Designing a helical minibinder against a STAS/SEC14 domain protein

A binder for this site had to cover exposed hydrophobic side chains while accommodating the acids, amides and other polar groups around them. Burying the former is generally favorable, but taking water away from the latter has a cost unless something replaces it. The target was a STAS/SEC14 domain-containing protein from an unclassified Hymenobacter, and the binder was an 88-residue helical miniprotein. All structures and binding effects here were model predictions, and experiments might show otherwise.

Target sequence: MIFTRKSLYLQYHEPLKLLRWQWQGPLSQARFEEAFQELLFITLHYDVQRWMADTRGLPPLGPQEQAWLSEEWLPEFGLNTAVHHLALILPDSLHNQLILETALHEAHQYDCGLIQFFNCAPAALDWLTRSPDEAELLERQWQLSVGARKQVA

Starting binder: MSDEEIEEKLEEILKIAKEILKKFTSKAARKNKKKVEKLLEMLKNGEDLEKVVLQAAIFLYNLKRVVRDDPEAYKIVEKLLEIALSFR

The predicted pose of the binder on its target:
């Protein structure tokens, strides 16, 4: 199932309880908080167990986003969700990479399970899924759906 | 359902959740007591209803975990969550 919520493209694969997301559009503190609260809700609502964060399209995070993520959002995510595998596709910038690495270092104290970094979606999917065929299917569905939504006349 | 009807029902849901929390003393329960007060304040101050509903649903999911070992409280919280989800 592929859908949009606020500043996010999302894919949910029920057989693995796998949630993939990617940022779309401009950043503000309000948009960031709104999107991440929606992610937390979706993760709880679907009992998501495998998370694929595609942060390549994430605009530069400011100090307010970093503080809120670390102090408010991450404790809720780590303590209250069933996520046990978190794949993070590295952001485009060193700035965002350092912010996210700091947050994920803190996530280890909340028993979030296994956290791995990747340079591309196929590698993340190979790690998250049960077979190469399942990984290819999910990536193909994503590209056909998200690619179609990004096409503008 | 009108926004006014949703606000009234959501306020009722949050007050019931607040009453349930009085029976619990864990760190998680104390954090959720603060959260329900913040949500009631947000609702009273006329904050964006979609935002308050979203955060209330998250709060109710967390509350379900806080009360998981009390079957009567758990059933009540499940009902509150079902109602709150219907507002989305």
């Amino acid at each position: 199932m592929i859908f949009t919520r606020k500043s996010l493209y999302l894919q949910y694969h029920e057989p693995l309880k796998l949630l993939r997301w990617q940022w779309q559009g401009p950043l503000s503190q309000a948009r960031f908080e709104e999107a991440f609260q929606e992610l937390l809700f979706i993760t709880l609502h679907y009992d998501v167990q495998r998370w694929m964060a595609d942060t390549r399209g994430l605009p530069p995070l400011g100090p307010q986003e970093q503080a809120w993520l670390s102090e408010e959002w991450l404790p809720e995510f780590g303590l209250n969700t069933a996520v046990h595998h978190l794949a993070l596709i590295l952001p485009d910038s060193l700035h965002n990479q350092l912010i996210l690495e700091t947050a994920l270092h803190e996530a280890h104290q909340y028993d979030c399970g296994l956290i791995q970094f990747f340079n591309c979606a196929p590698a993340a999917l190979d790690w998250l899924t049960r077979s190469p065929d399942e990984a290819e299917l999910l990536e193909r569905q994503w590209q056909l759906s998200v690619g179609a939504r990004k096409q503008v006349a | 359902m009108s926004d006014e009807e949703i606000e009234e029902k959501l306020e009722e849901i949050l007050k019931i959740a607040k009453e349930i929390l009085k029976k619990f003393t864990s760190k998680a329960a104390r954090k959720n007591k603060k959260k329900v007060e913040k949500l009631l304040e947000m609702l009273k101050n006329g904050e964006d209803l979609e935002k308050v509903v979203l955060q209330a649903a998250i709060f109710l999911y967390n509350l379900k975990r806080v009360v998981r070992d009390d079957p009567e409280a758990y059933k009540i919280v499940e009902k509150l969550l079902e109602i709150a989800l219907s507002f989305r």

The binder's third helix lay across the target's Gln37, Glu38, Leu40, Phe41, Leu44 and His45, with its second and fourth helices and its tail contributing at the sides. Each mutant was compared with the baseline, the best design up to that point. Below, mutated residues always belong to the binder, and the partners they touch belong to the target.

The first mutant combined Asn62Lys and Arg88Gly. Asn62, on the third helix, had hydrogen-bonded to Glu76 and rested against Asn80, while the terminal Arg88 had paired with Glu38 and covered Phe41. There was reason to expect weaker binding. Lys62 formed a salt bridge to Glu76 and still met Asn80, but Gly88 held nothing, so the new ion pair may not have repaid the loss at the tail.

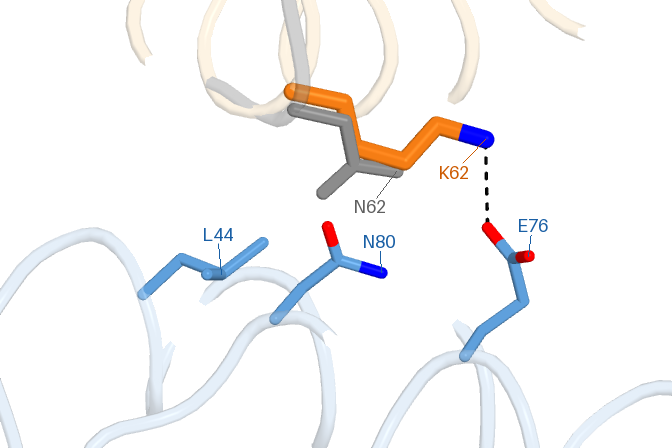
Asn62Lys near target Leu44, Glu76 and Asn80, with the old side chain in gray, the new one in orange and target residues in blue. Dashes in these pictures mark polar contacts in a single prediction; the text goes by what most predictions agree on, which may be fewer bonds.

Tyr61Thr and Arg65Val changed successive turns of the third helix. Tyr61 had lain over Phe41, Leu44 and His45, hydrogen-bonding to the histidine, and Arg65 had leaned on Asn80. The model suggested a far less potent binder. It could not place this mutant reliably, though two short, branched side chains plausibly lacked the reach of the originals.

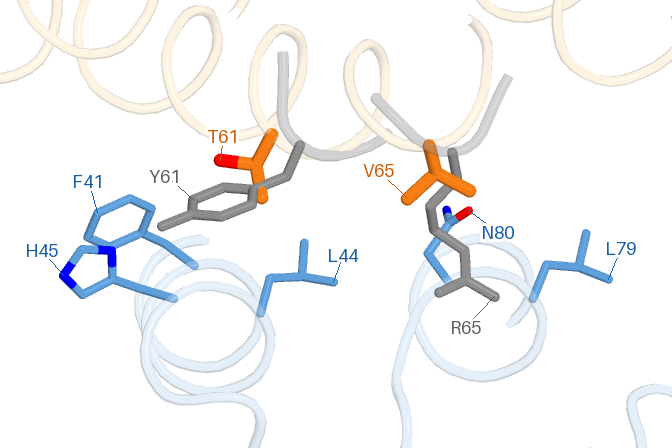
Tyr61Thr and Arg65Val with target Phe41, Leu44, His45, Leu79 and Asn80.

Asn62Ile and Arg88Lys revisited the asparagine beside Glu76 and Asn80 and the arginine on Glu38 and Phe41. The predicted association was stronger, and this mutant became the baseline. Ile62 packed against Asn80 and Lys88 against Phe41, although their polar links were gone, as was a salt bridge from binder Lys31 to Glu76. Nonpolar bulk at position 62 may have been worth more than the hydrogen bond, but neither mutation was tested alone.

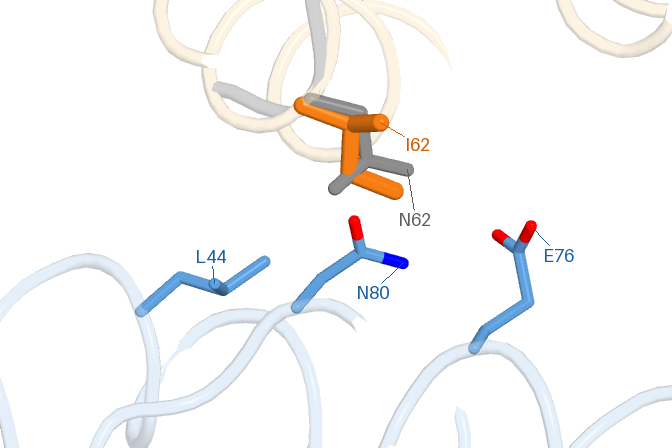
Asn62Ile with target Leu44, Glu76 and Asn80.

Next came Leu54Lys and Ile62Leu. Leu54, on the third helix, had nestled among Gln37, Glu38 and Phe41, and Ile62 had touched Asn80. Binding was expected to weaken greatly. Leu62 kept its contact, while Lys54 paired with Glu38 and stayed on Phe41 but left Gln37. A salt bridge was probably a poor exchange for leucine's packing.

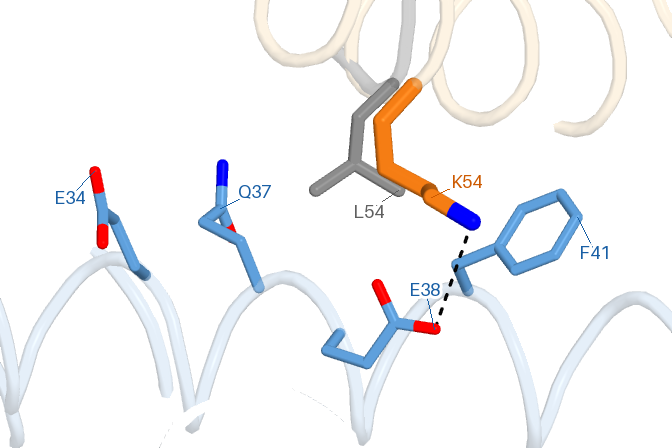
Leu54Lys with target Glu34, Gln37, Glu38 and Phe41.

Tyr61His was paired with Leu85Tyr, altering the ring over Phe41, Leu44 and His45 and a fourth-helix leucine that also met Phe41. The modelled binder was much less potent. His61 retained the packing without the hydrogen bond, Tyr85 reached to His45 as well as Phe41, and binder Glu50 came close to the like-charged Glu34. Crowding by the larger residue at position 85 was one possible cause.

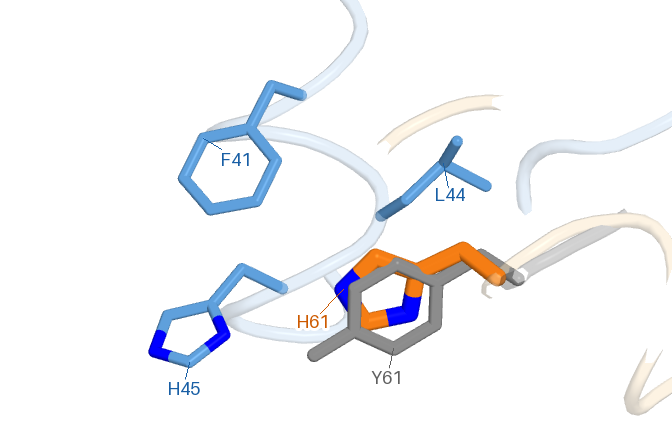
Tyr61His with target Phe41, Leu44 and His45.

Arg65Lys and Lys88Gln replaced an arginine that now only grazed Asn80 and the lysine resting on Phe41. The computed interaction was about as strong as before, and the baseline stayed. Lys65 settled against Asn80 and Gln88 still covered Phe41, suggesting that the tail could serve without a positive charge.

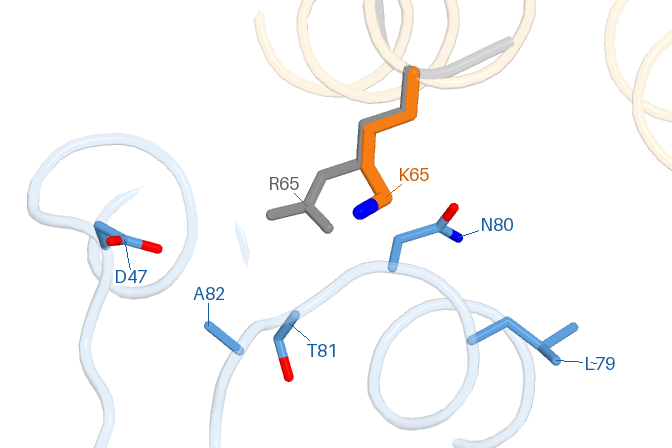
Arg65Lys with target Asp47, Leu79, Asn80, Thr81 and Ala82.

Lys31Tyr and Leu54Gln changed a second-helix lysine that brushed Leu79 and the leucine among Gln37, Glu38 and Phe41. The prediction pointed to much weaker binding. Tyr31 packed and hydrogen-bonded against Glu76, and Gln54 touched Gln37 and hydrogen-bonded to Glu38 but abandoned Phe41. Added polar contacts again seemed unable to replace the leucine.

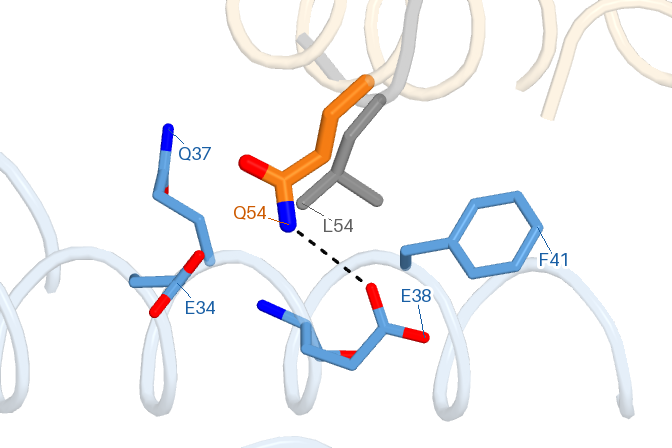
Leu54Gln with target Glu34, Gln37, Glu38 and Phe41.

Ile58Leu and Tyr61Arg both lay in the middle of the third helix, where Ile58 had fitted against Gln37, Leu40 and Phe41 and Tyr61 against Phe41, Leu44 and His45. Predicted potency fell sharply. No dependable binding geometry emerged, so it remained unclear whether the altered branching or the long cation was responsible.

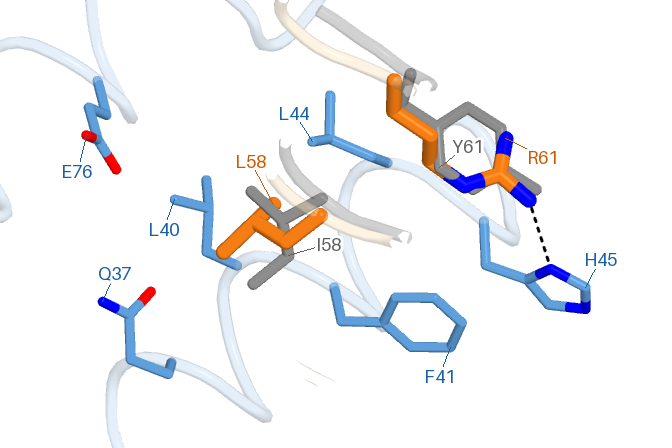
Ile58Leu and Tyr61Arg with target Gln37, Leu40, Phe41, Leu44, His45 and Glu76.

Lys31Trp and Leu54Phe put aromatic rings in place of the lysine skimming Leu79 and the leucine on Gln37, Glu38 and Phe41. The modelled association was weaker. Phe54 kept the leucine's partners, Trp31 spread over Pro75, Glu76 and Leu79, and further contacts formed nearby. However, binder Ala57 left Phe41 and binder Glu50 lost its salt bridge to Lys6, as though the added bulk had shifted the helix.

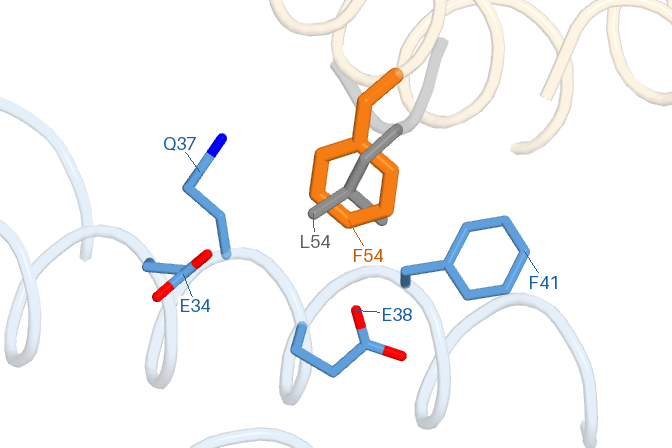
Leu54Phe with target Glu34, Gln37, Glu38 and Phe41.

Ile58Glu and Lys88Arg changed the isoleucine on Gln37, Leu40 and Phe41 and returned the terminal residue, also on Phe41, to its starting identity. There was reason to expect far weaker binding. Arg88 recovered its bridge to Glu38, but Glu58 lay among Leu40, Phe41 and Leu44. Burying a carboxylate there without a partner was the likely penalty.

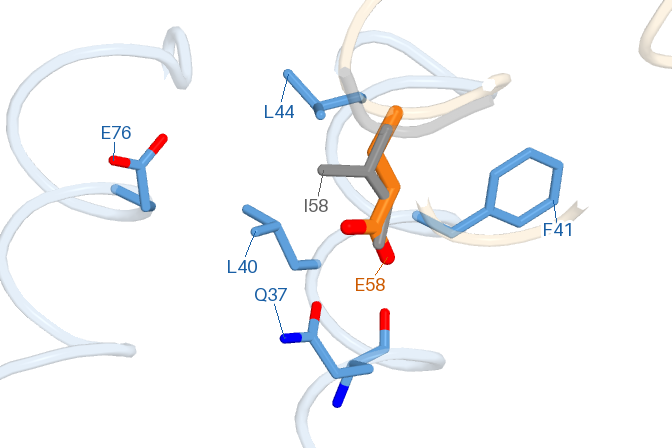
Ile58Glu with target Gln37, Leu40, Phe41, Leu44 and Glu76.

Ile62Val and Leu85Tyr shortened the residue on Asn80 and enlarged the one on Phe41. The model made this a much less potent binder. Val62 still met Asn80, Tyr85 again extended to His45, and binder Arg65 gained a bridge to Asp47. These contacts did not explain the decline, although Tyr85 had now appeared in two poor mutants.

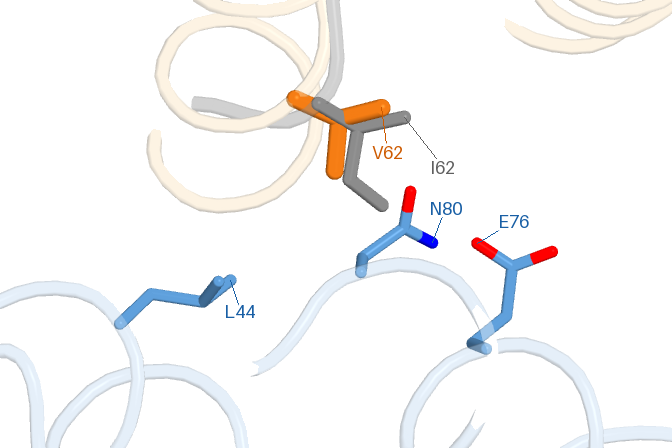
Ile62Val with target Leu44, Glu76 and Asn80.

Lys31Arg and Tyr61Leu replaced the lysine at the edge of Leu79 and the tyrosine that covered Phe41 and Leu44 and hydrogen-bonded to His45. The computed interaction was stronger, and both were carried forward. Arg31 packed on Leu79, Leu61 kept all the tyrosine's neighbors without the hydrogen bond, and binder Ile62 now reached Leu44. The ring was evidently dispensable, and a smaller residue may have allowed closer seating.

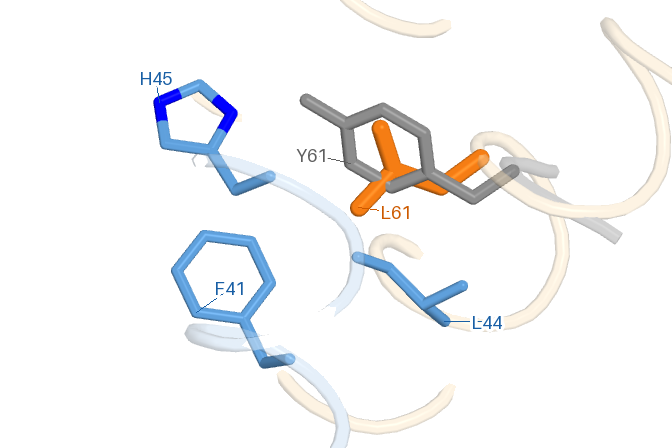
Tyr61Leu with target Phe41, Leu44 and His45.

Glu50Arg and Leu54Arg changed the third-helix glutamate paired with Lys6 and the leucine against Gln37, Glu38 and Phe41. Binding was predicted to be far weaker. Arg50 found no lasting partner, and Arg54 bridged to Glu38 without the old packing. Binder Lys88, which in this baseline touched both Glu38 and Phe41, lost both. Arg54 may have displaced it while leaving Phe41 poorly covered.

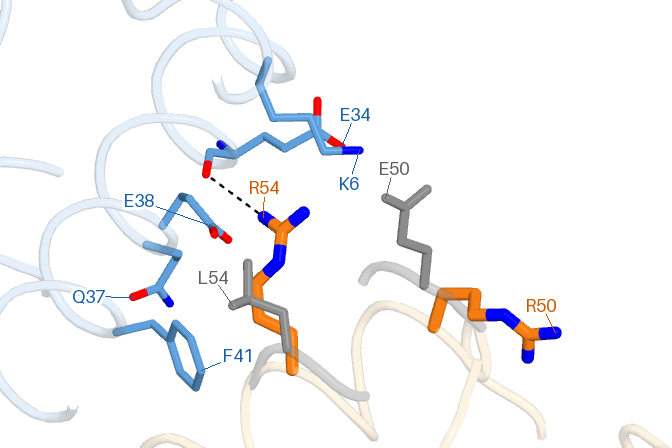
Leu54Arg and Glu50Arg with target Lys6, Glu34, Gln37, Glu38 and Phe41.

Leu61Glu and Lys79Glu introduced acids in place of the leucine on Phe41, Leu44 and His45 and a fourth-helix lysine with no steady contact. The modelled binder was more potent and became the baseline. Glu61 preserved the packing and restored a hydrogen bond to His45, and binder Arg65 moved onto Leu44. Glutamate probably offered both a nonpolar stem and a polar tip for the histidine. Binder Glu79 remained clear of the target, though an indirect contribution could not be excluded.

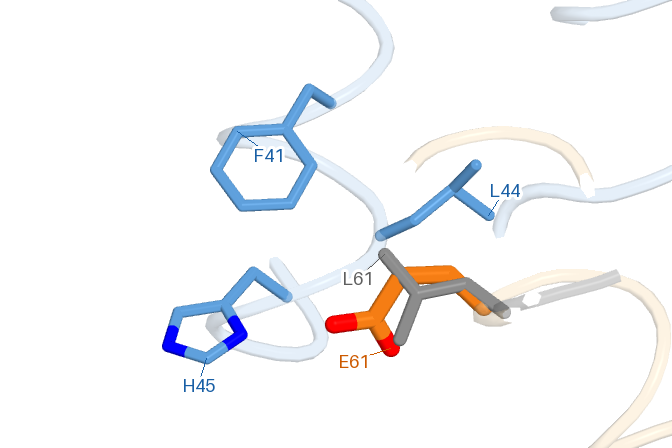
Leu61Glu with target Phe41, Leu44 and His45.

Ala57Gly and Ile58Met altered third-helix neighbors that both touched Phe41, the isoleucine also meeting Gln37 and Leu40. The predicted association was much weaker. Met58 kept those partners, but Gly57 scarcely reached Phe41. Losing the methyl group may have opened a gap and loosened the helix, and the flexible methionine could have added to the cost.

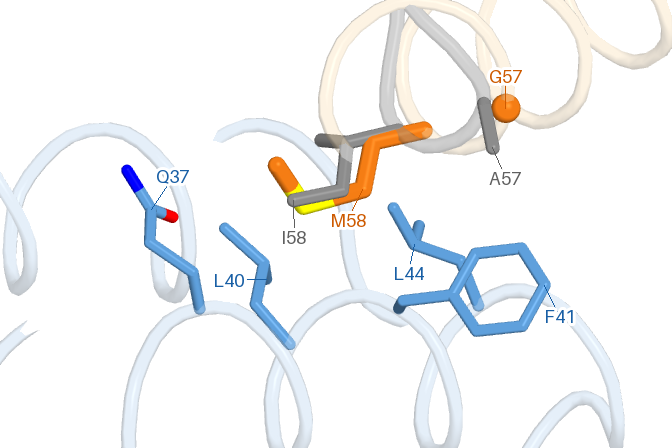
Ile58Met and Ala57Gly with target Gln37, Leu40, Phe41 and Leu44.

Lys35Arg and Ile62Ser changed a second-helix lysine now paired with Glu76 and the isoleucine on Leu44 and Asn80. Much weaker binding was expected. Arg35 maintained the salt bridge, whereas Ser62 made only glancing contact with either partner, which pointed to lost packing as the likelier cause.

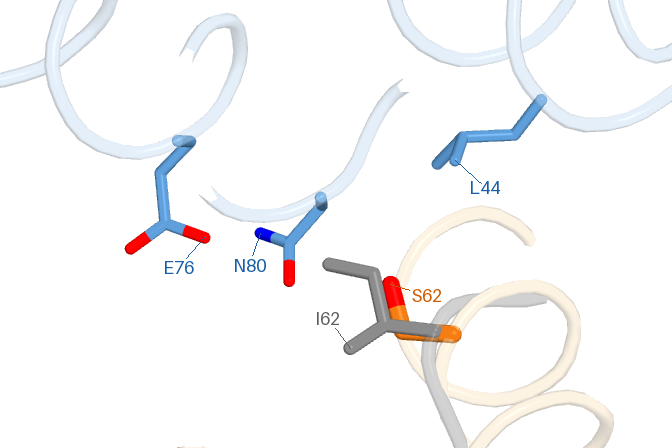
Ile62Ser with target Leu44, Glu76 and Asn80.

Ile58Thr and Leu85Ile replaced the isoleucine on Gln37, Leu40 and Phe41 and the leucine on Phe41. Predicted potency was about equal, and the baseline was retained. Thr58 left Phe41 but stayed on Leu40 and hydrogen-bonded to Gln37, which binder Gln55 now also touched, while Ile85 still covered Phe41. Threonine shares isoleucine's beta branch, and its hydrogen bond may have offset its smaller size.

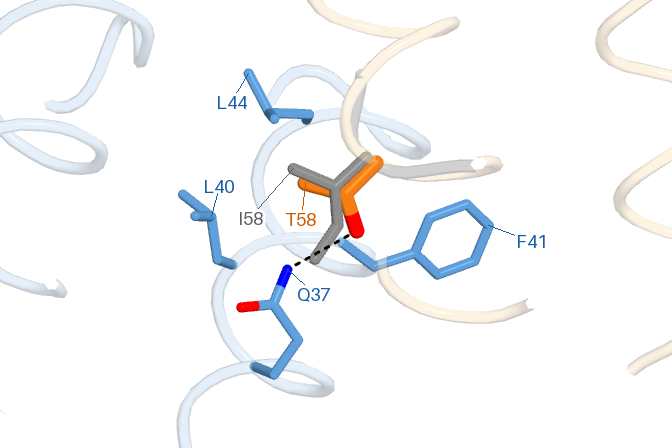
Ile58Thr with target Gln37, Leu40, Phe41 and Leu44.

Leu54Asn and Glu61Asn shortened or polarized two residues on Phe41, the leucine also touching Gln37 and Glu38 and the glutamate Leu44 and His45. The computed interaction was far weaker. Asn54 made no stable contact, and Asn61 kept Leu44 and the His45 hydrogen bond but missed Phe41. Uncovering that ring from both sides probably accounted for the loss.

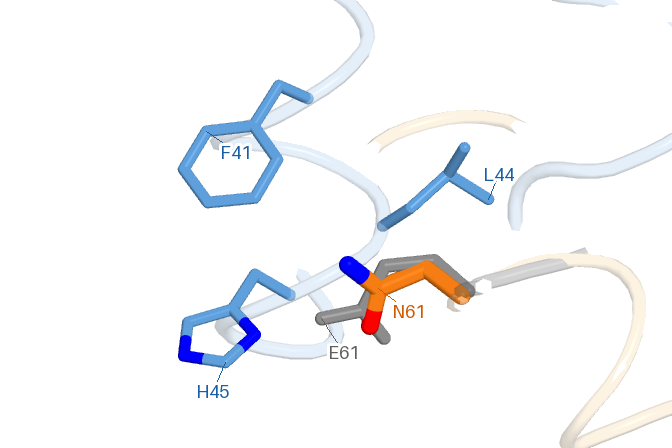
Glu61Asn with target Phe41, Leu44 and His45.

The best design overall was therefore the one reached with Leu61Glu and Lys79Glu. It differed from the start by Lys31Arg, Tyr61Glu, Asn62Ile, Lys79Glu and Arg88Lys, and was predicted to bind far better, through a confidently modelled interface.

Final binder: MSDEEIEEKLEEILKIAKEILKKFTSKAARRNKKKVEKLLEMLKNGEDLEKVVLQAAIFLEILKRVVRDDPEAYKIVEELLEIALSFK

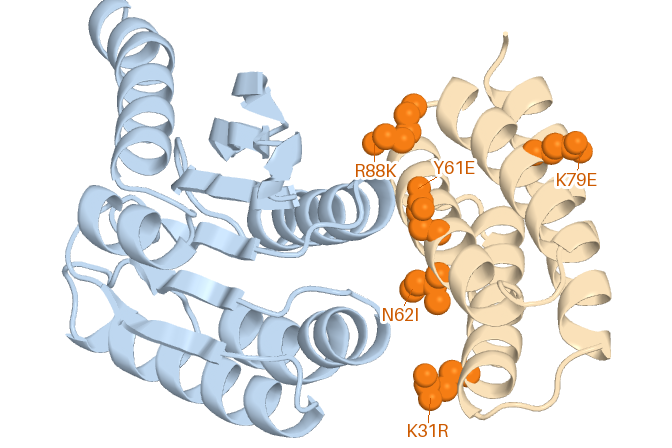
The final complex, with the target in pale blue, the binder in pale orange and side chains that differ from the start as orange spheres.

Although mutations came in pairs and individual roles remained inferences, the predictions favored close, mostly aliphatic coverage of the target's Phe41, Leu40 and Leu44. On the binder, that meant leucine at 54, alanine at 57, a beta-branched isoleucine or threonine at 58, isoleucine at 62, and leucine or isoleucine at 85. Position 61 did best with glutamate, which reached Phe41 while hydrogen-bonding to His45. Around this core, the favored design set binder Glu50 against target Lys6, Lys35 against Glu76, Arg65 against Asp47, Lys88 against Glu38 and Phe41, and Arg31 against Leu79. The predictions argued against polar or aromatic replacements for Leu54, glycine at 57, a buried acid at 58, small residues at 62 and tyrosine at 85, and generally against gaining a salt bridge at the expense of packing around the target's Phe41.